# Fitting a helical minibinder to TBL1XR1

This site on TBL1XR1, an F-box-like/WD repeat-containing protein, poses a mixed chemical problem. Its strands and loops present aromatic rings beside charged side chains and backbone polar groups. A binder must cover the rings without leaving the polar groups buried and unpaired.

Target sequence: MCIHNEVNAIKWDPTGSLLASCSDDMTLKIWSMKQDTCVHDLQAHSKEIYTIKWSPTGPGTNNPNANLMLASASFDSTVRLWDVERGVCIHTLTRHQEPVYSVAFSPDGRHLASGSFDKCVHIWNTQTGVLVHSYRGTGGIFEVCWNATGDKVGASASDGSVCVLDLRK

Starting binder, 72 residues: LREEVMGKVAALPGMTTQEQMDTLQDMVKRLERMLAEAGGQDEEIKQLIRMLRRLQMRVAAEAKAEMARRFQ

A model of the two together, with the target as the first chain:
Amino acid sequence: MCIHNEVNAIKWDPTGSLLASCSDDMTLKIWSMKQDTCVHDLQAHSKEIYTIKWSPTGPGTNNPNANLMLASASFDSTVRLWDVERGVCIHTLTRHQEPVYSVAFSPDGRHLASGSFDKCVHIWNTQTGVLVHSYRGTGGIFEVCWNATGDKVGASASDGSVCVLDLRK
Amino acid sequence: LREEVMGKVAALPGMTTQEQMDTLQDMVKRLERMLAEAGGQDEEIKQLIRMLRRLQMRVAAEAKAEMARRFQ
Repeated sequence: MCIHNEVNAIKWDPTGSLLASCSDDMTLKIWSMKQDTCVHDLQAHSKEIYTIKWSPTGPGTNNPNANLMLASASFDSTVRLWDVERGVCIHTLTRHQEPVYSVAFSPDGRHLASGSFDKCVHIWNTQTGVLVHSYRGTGGIFEVCWNATGDKVGASASDGSVCVLDLRK
Repeated sequence: LREEVMGKVAALPGMTTQEQMDTLQDMVKRLERMLAEAGGQDEEIKQLIRMLRRLQMRVAAEAKAEMARRFQ
């Protein structure tokens, strides 16, 4: 497996057949273990990528009928959603005003939570790219996570605060 | 420039997480403006920006770990 430039993060897809990496050159690369090659080399963002996450969808997951996606969060204040099979950006999510530090897919892959230094958590529909819900906290958001049923999002912030967002309301 | 940046970096351990992140982001924004004024071609400024963004990643990761310990 050939990885070019300094790598900032590496993540396995849910089945372990694909590896995603991001590096200092702001590219996102997808590697196939079956083909032992880089199958996509994507010019993903205009600044460094802080984190990447795979959707819990596609063959071999609990959500086999939805396509596999990858989310990337960057210091350019955007989140991008990628169709992994096609190697194309399907949504660019541009509501955040500061670097995005965390993204998390809901358990069914239908929503994405994003947290940023701008103190906001945004919830996005992954199919349409439409903003569904927003929350503004008191400190920069370092971590977002979903509960197991996908109806709540937890967020932790730089001022030590923690909040729970109930999306059924 | 480098000495000024490194002096601010050396002061980070005495700050709260929020102060550290505010300081780092302010420095990055300042350096990005300077890089734009130099036509995007100043390698020292580029290197300083990269270093500062890696520090932002580290501060965020340490804050996440600290939060995880609090809620054990």

The binder meets the site with helices 2 and 3. All structures and effects described here come from computer prediction, not measurement. Each mutant is compared with the parent sequence, meaning the best design up to that point. Mutations always refer to the binder.

## D22S

Q: What does replacing an aspartate with serine in helix 2 do?

A: The predicted effect is neutral, so the parent sequence stays. Asp22 only grazes target Phe117, as does serine, suggesting that the charge contributes little.

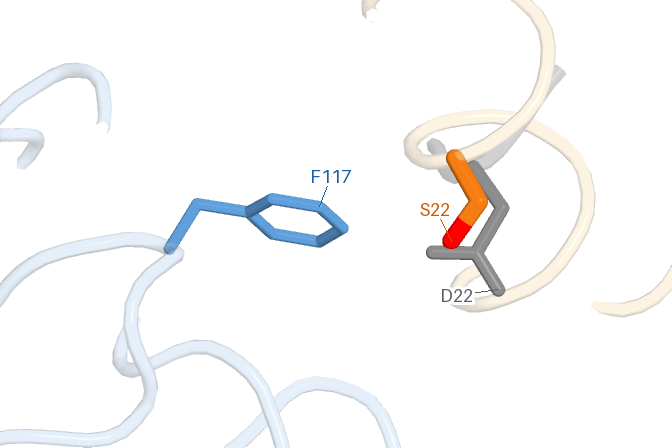
D22S beside target Phe117, with the old side chain gray, the new one orange and target residues blue. The close-ups each come from a single predicted structure, whose polar contacts are dashed; only those that persist from model to model count as bonds in the text.

## Q18E + M57R + K64R

Q: How does a glutamate in helix 2 fare with two arginines in helix 3?

A: This mutant is a poorer predicted binder and is set aside. In the parent sequence, Gln18 brushes target Ser158 and Asp159, Met57 lies against target Glu48, Tyr50 and Phe75, and Lys64 contacts target Phe142 and hydrogen-bonds to its backbone. The mutant has no reliable placement. Glu18 might repel target Asp159, but no mutation is tested alone.

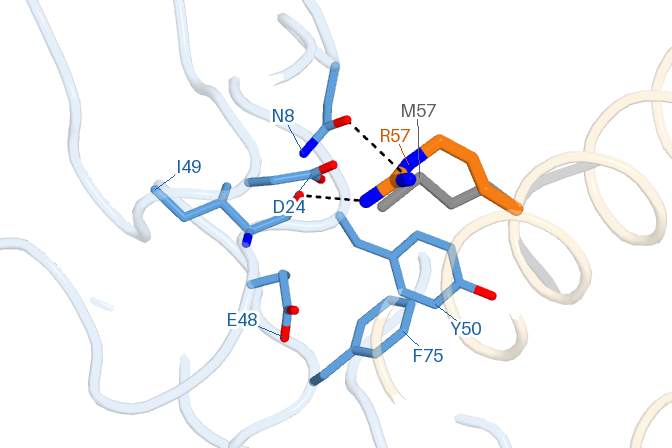
M57R with target Asp24, Glu48, Tyr50 and Phe75.

## E32W + R54V + Q56V

Q: What if three polar residues become hydrophobic?

A: The predicted loss is large, and the mutant is dropped. Glu32 normally forms a salt bridge with target Lys47, Arg54 pairs with target Glu6 and Asp24, and Gln56 rests on target Phe75. The new pose is uncertain, but neither tryptophan nor valine can form salt bridges, a plausible cost.

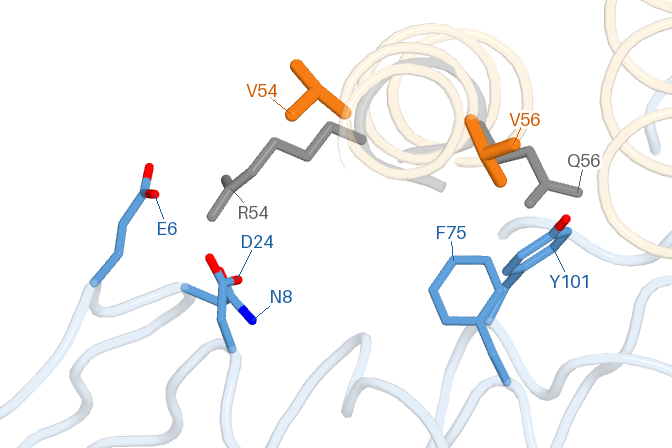
R54V + Q56V overlaid on the parent sequence's pose, near target Glu6, Asp24 and Phe75.

## Q18S

Q: Does shortening this helix 2 glutamine to serine matter?

A: The mutant performs about the same in silico and is not kept. Gln18 lightly touches target Ser158 and Asp159, while serine grazes only Ser158. Binder Lys64 also loses its hydrogen bond to the target Phe142 backbone, with no evident penalty.

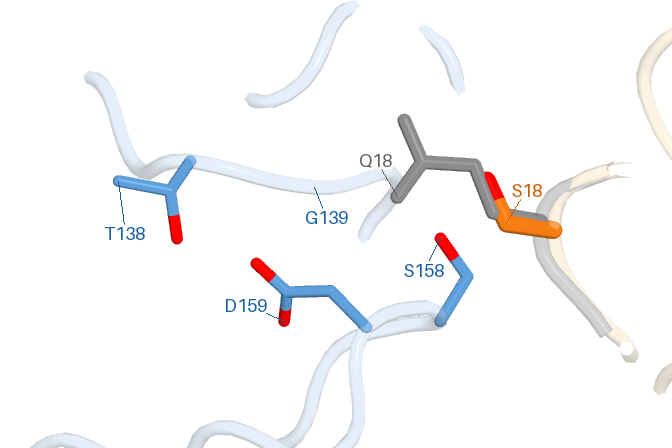
Q18S near target Ser158 and Asp159.

## F71L

Q: What follows from leucine replacing phenylalanine at the end of helix 3?

A: The calculation shows no real preference, leaving the parent sequence in place. Phe71 leans on target Val162, whereas leucine finds no lasting contact. Binder Gln18 gains a hydrogen bond to target Ser158, which may compensate, or the ring may simply matter little.

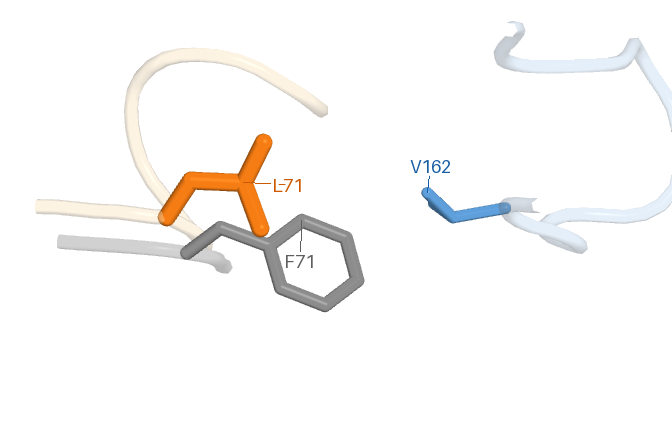
F71L beside target Val162.

## M21A + M57R + A60I

Q: What happens when both methionines are replaced and an alanine grows?

A: The predicted gain is large, and this mutant becomes the parent sequence. Met21 lies across target Tyr101, Phe117 and Phe142, but alanine reaches only Phe117. Ile60 keeps Ala60's contacts with target Tyr50 and Phe142 and adds Tyr101, so its branched side chain may fill space that Met21 vacates.

Arg57 gives up methionine's packing on target Glu48 and Phe75, stays against Tyr50, and hydrogen-bonds to the backbone of Ile49 and Tyr50. Arginine suits such a spot, with an aliphatic stem for the ring and donors for backbone carbonyls.

Elsewhere, binder Gln18 and Met67 gain packing on target Asp159 and Val162 respectively, while binder Gln56 and Lys64 lose theirs on target Phe75 and Phe142. The credit belongs to the three mutations together.

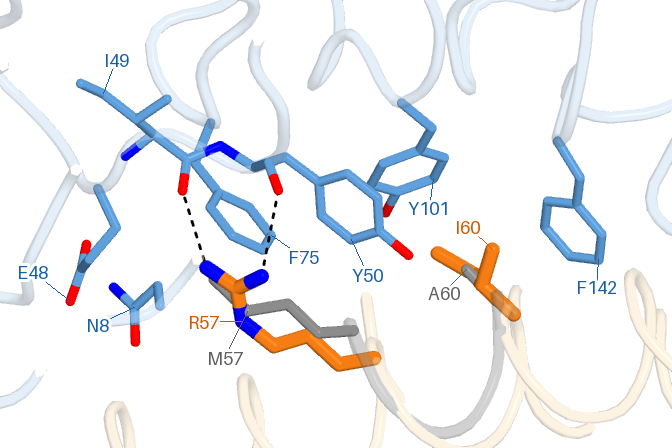
M57R + A60I among target Ile49, Tyr50, Tyr101 and Phe142.

## R53W + R70V

Q: How does helix 3 respond to trading two arginines for hydrophobic residues?

A: The mutant underperforms badly in silico and is discarded. Arg53, although close to the like charge of target Lys47, pairs with target Glu48 and rests on Phe75. Arg70 has no stable contact in this parent sequence. Losing the salt bridge is a likely cost, though the mutant's pose is too uncertain to tell.

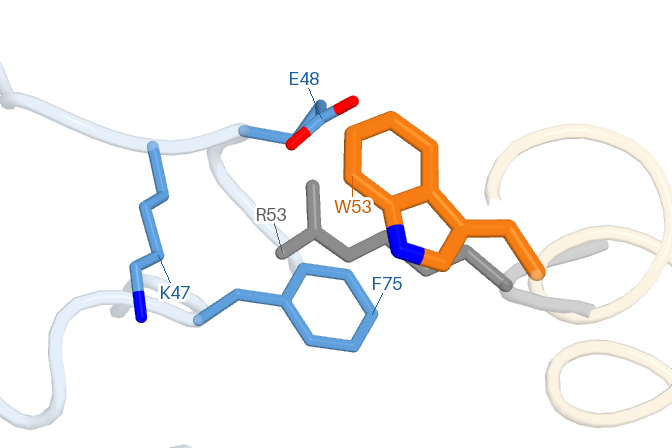
R53W overlaid on the parent sequence's pose, near target Lys47, Glu48 and Phe75.

## Q18M + R57L + R70F

Q: What comes of hydrophobic substitutions at these three positions?

A: The predicted effect is strongly negative, so none is retained. Gln18 now lies against target Asp159 and shares a backbone hydrogen bond with Ser158, while Arg70 has no steady partner. No dependable pose emerges, but leucine cannot supply Arg57's side-chain hydrogen bonds to the target Ile49 and Tyr50 backbone, which may contribute.

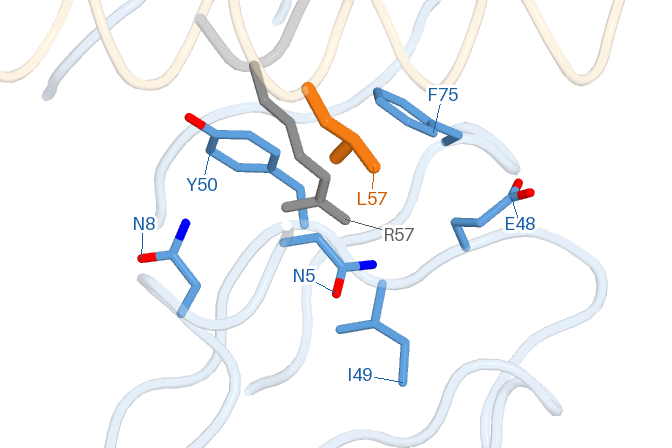
R57L near target Glu48, Ile49 and Tyr50.

## A21I + Q25F + Q56M

Q: What if isoleucine and phenylalanine enter helix 2, and methionine helix 3?

A: The calculation heavily disfavors this mutant, and the parent sequence stands. Ala21 touches target Phe117, Gln25 hydrogen-bonds to target Glu98 while lying against Pro99 and Phe117, and Gln56 skims target Phe75 and Tyr101. The mutant cannot be placed confidently. Phenylalanine cannot make that hydrogen bond, and the added bulk may crowd helix 2.

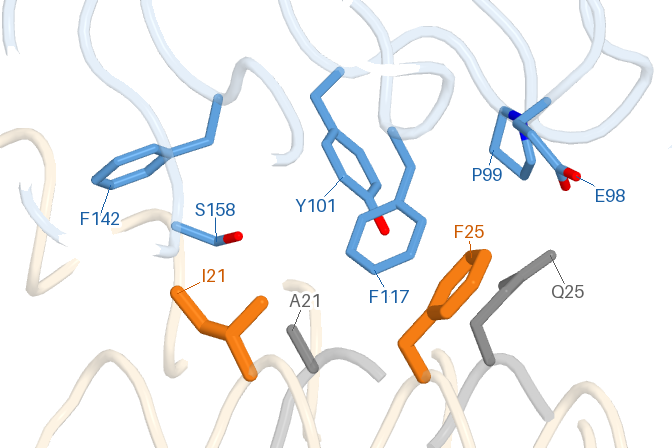
Q25F + A21I near target Glu98, Pro99, Tyr101 and Phe117.

## D22N + Q25E + A63I

Q: How does moving a negative charge along helix 2 combine with a larger residue at 63?

A: The result is a much poorer predicted binder, which is not kept. Asp22 hardly meets target Phe117, Gln25 bonds to target Glu98, and Ala63 sits against target Phe142. Without a trustworthy pose the causes are inferred: Glu25 could repel target Glu98, and Ile63 could be too bulky.

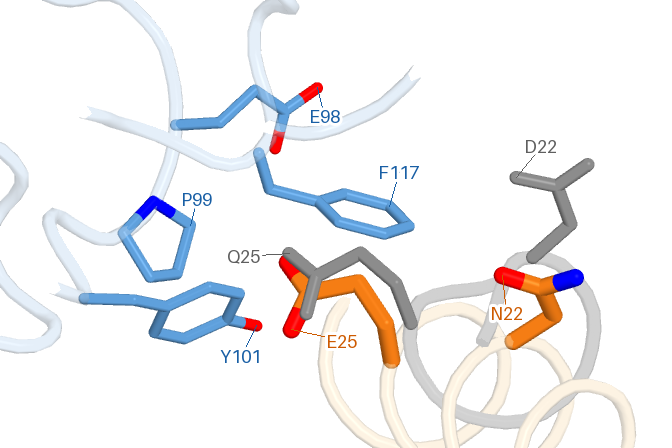
Q25E + D22N near target Glu98, Pro99 and Phe117.

## K64R

Q: Does exchanging lysine for arginine in helix 3 matter?

A: This mutant outperforms the parent sequence in silico and replaces it. Lys64 lies against target Glu143. Arginine keeps that contact and adds hydrogen bonds to the backbone of target Tyr101 and Phe142, probably because its broad guanidinium group can reach both.

Both arginines from Q18E + M57R + K64R are now carried forward. That earlier predicted loss may reflect Glu18, or the presence of Met21 and Ala60.

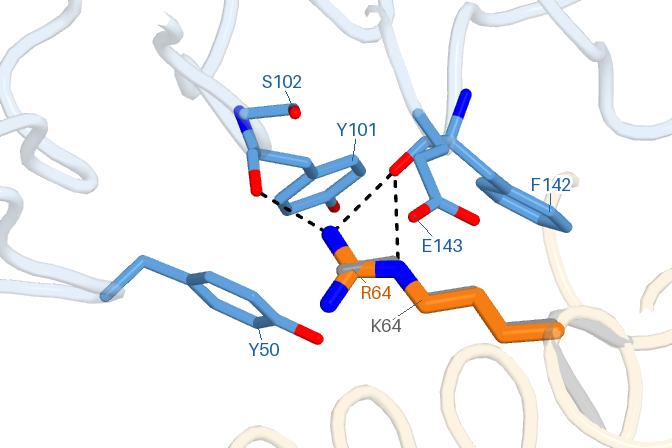
K64R with target Tyr101, Phe142 and Glu143.

## Q18R + R54A + R57P

Q: What if helix 2 acquires an arginine while two in helix 3 become alanine and proline?

A: A large predicted loss rules this mutant out. In the parent sequence, Gln18 meets target Ser158 and Asp159, Arg54 pairs with target Glu6 and Asp24, and Arg57 touches target Asn8 and Tyr50 alongside its backbone hydrogen bonds. The new pose is unresolved. Both arginines' polar contacts are necessarily forfeited, and proline may distort the helix.

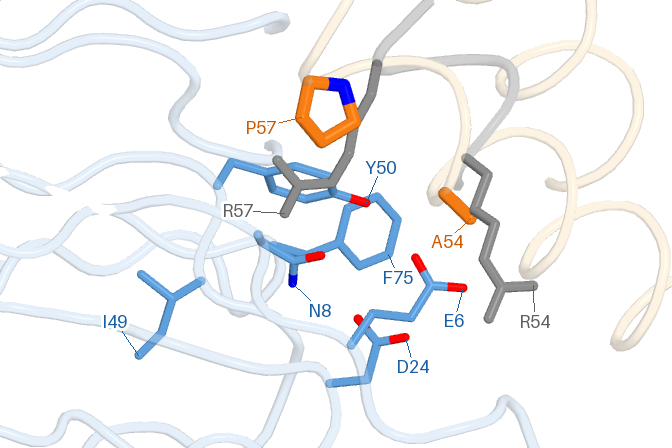
R57P + R54A near target Glu6, Asp24, Ile49 and Tyr50.

## I60F + A63S

Q: How do a ring and a hydroxyl fare one turn apart in helix 3?

A: They are strongly disfavored by the calculation and are not adopted. Ile60 nestles among target Tyr50, Tyr101 and Phe142, with Ala63 also touching Phe142. A rigid phenyl ring may not fit there, though the mutant yields no convincing pose to check.

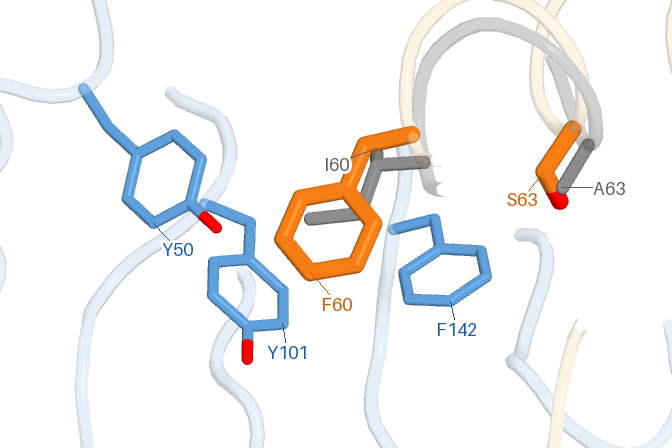
I60F + A63S with target Tyr50, Tyr101 and Phe142.

## Q25R + R53K

Q: What does arginine at 25 do together with lysine at 53?

A: The predicted effect is sharply negative, and the parent sequence is unchanged. Arg25 turns glutamine's hydrogen bond with target Glu98 into a salt bridge, keeping contact with Phe117 but losing Pro99. Lys53 packs against target Glu48 and Phe75 as arginine does, forms a salt bridge with Glu48, and no longer sits close to Lys47. These reasonable-looking contacts do not explain the outcome.

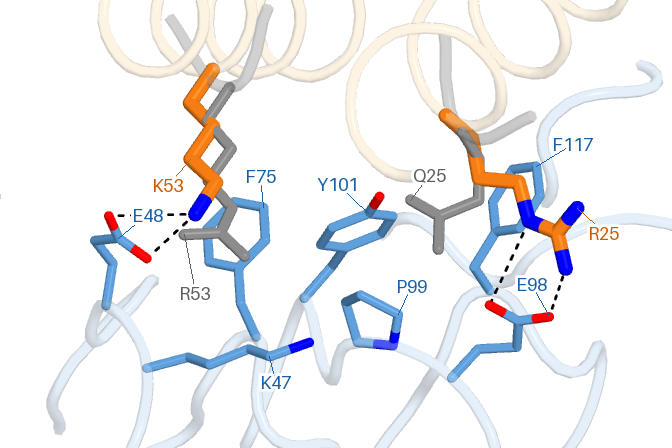
Q25R + R53K with target Glu48, Phe75, Glu98 and Phe117.

## Q25E + E32K + F71M

Q: What results from two charge changes in helix 2 and methionine at 71?

A: This is a far poorer predicted binder, so it is left behind. Binder Gln25, Glu32 and Phe71 normally meet target Glu98, Lys47 and Val162 respectively. The mutant's placement is doubtful, but the old pose would put Glu25 and Lys32 opposite like charges, suggesting repulsion.

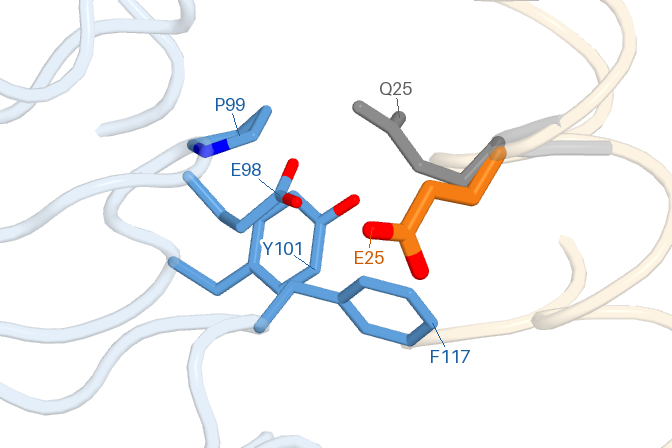
Q25E overlaid on the parent sequence's pose, near target Glu98, Pro99 and Phe117.

## Q56M + A63S

Q: What do methionine and serine do together in helix 3?

A: They bring a predicted gain and pass into the parent sequence. Gln56 only skims target Phe75 and Tyr101, whereas Met56 settles against Tyr101, a ring that suits its flexible, nonpolar side chain. Ser63 retains alanine's contact with target Phe142. Binder Arg70 regains a hydrogen bond to the target Gly160 backbone, while binder Thr17 loses contact with target Phe142.

Neither mutation is isolated. Their success here does suggest that the partner mutations drove the predicted losses of A21I + Q25F + Q56M and I60F + A63S.

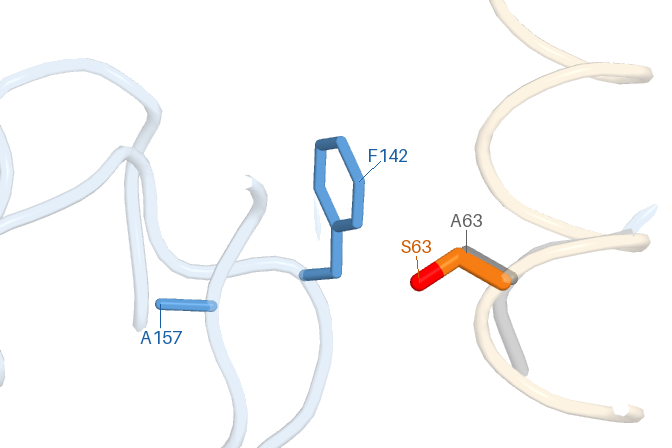
A63S beside target Phe142 and Ala157.

## M67N

Q: What if this helix 3 methionine becomes a shorter, polar asparagine?

A: Predicted binding is essentially unchanged, and Met67 stays. Methionine covers target Ser156, Gly160 and Val162, while asparagine merely brushes Ser156. Binder Thr17 recovers its contact with target Phe142, perhaps offsetting the lost packing.

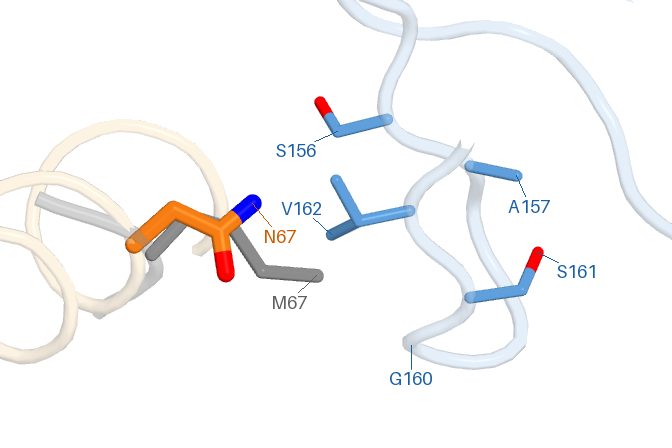
M67N near target Ser156, Gly160 and Val162.

## The resulting design

The best design carries M21A + Q56M + M57R + A60I + A63S + K64R. It is a far better predicted binder than the start, with a confidently modelled interface.

Final sequence: LREEVMGKVAALPGMTTQEQADTLQDMVKRLERMLAEAGGQDEEIKQLIRMLRRLMRRVIAESRAEMARRFQ

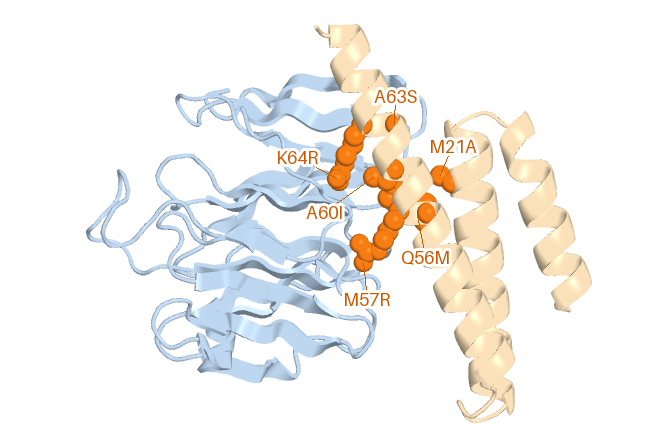
The final complex, with the target pale blue, the binder pale orange and side chains that differ from the start as orange spheres.

## What this target wants

The predictions favor nonpolar packing on target Tyr50, Tyr101 and Phe142, supplied by binder Ile60 and Met56, with small residues at binder positions 21 and 63. They also favor arginines at binder positions 57 and 64 that hydrogen-bond to the target backbone. Only K64R shows its predicted benefit as a single mutation.

Around this core, the favored design keeps binder Gln25 and Lys29 facing target Glu98, binder Glu32 paired with target Lys47, and binder Arg53 paired with target Glu48. Binder positions 18, 22, 67 and 71 each tolerate the smaller residue tested alone.

The calculation disfavors combinations that replace binder Gln25, Glu32, Arg53, Arg54 or Arg57, or that put a ring at binder position 60. Those warnings come from grouped mutations, but they point to avoiding like charges, lost polar partners and extra bulk against the aromatic cluster.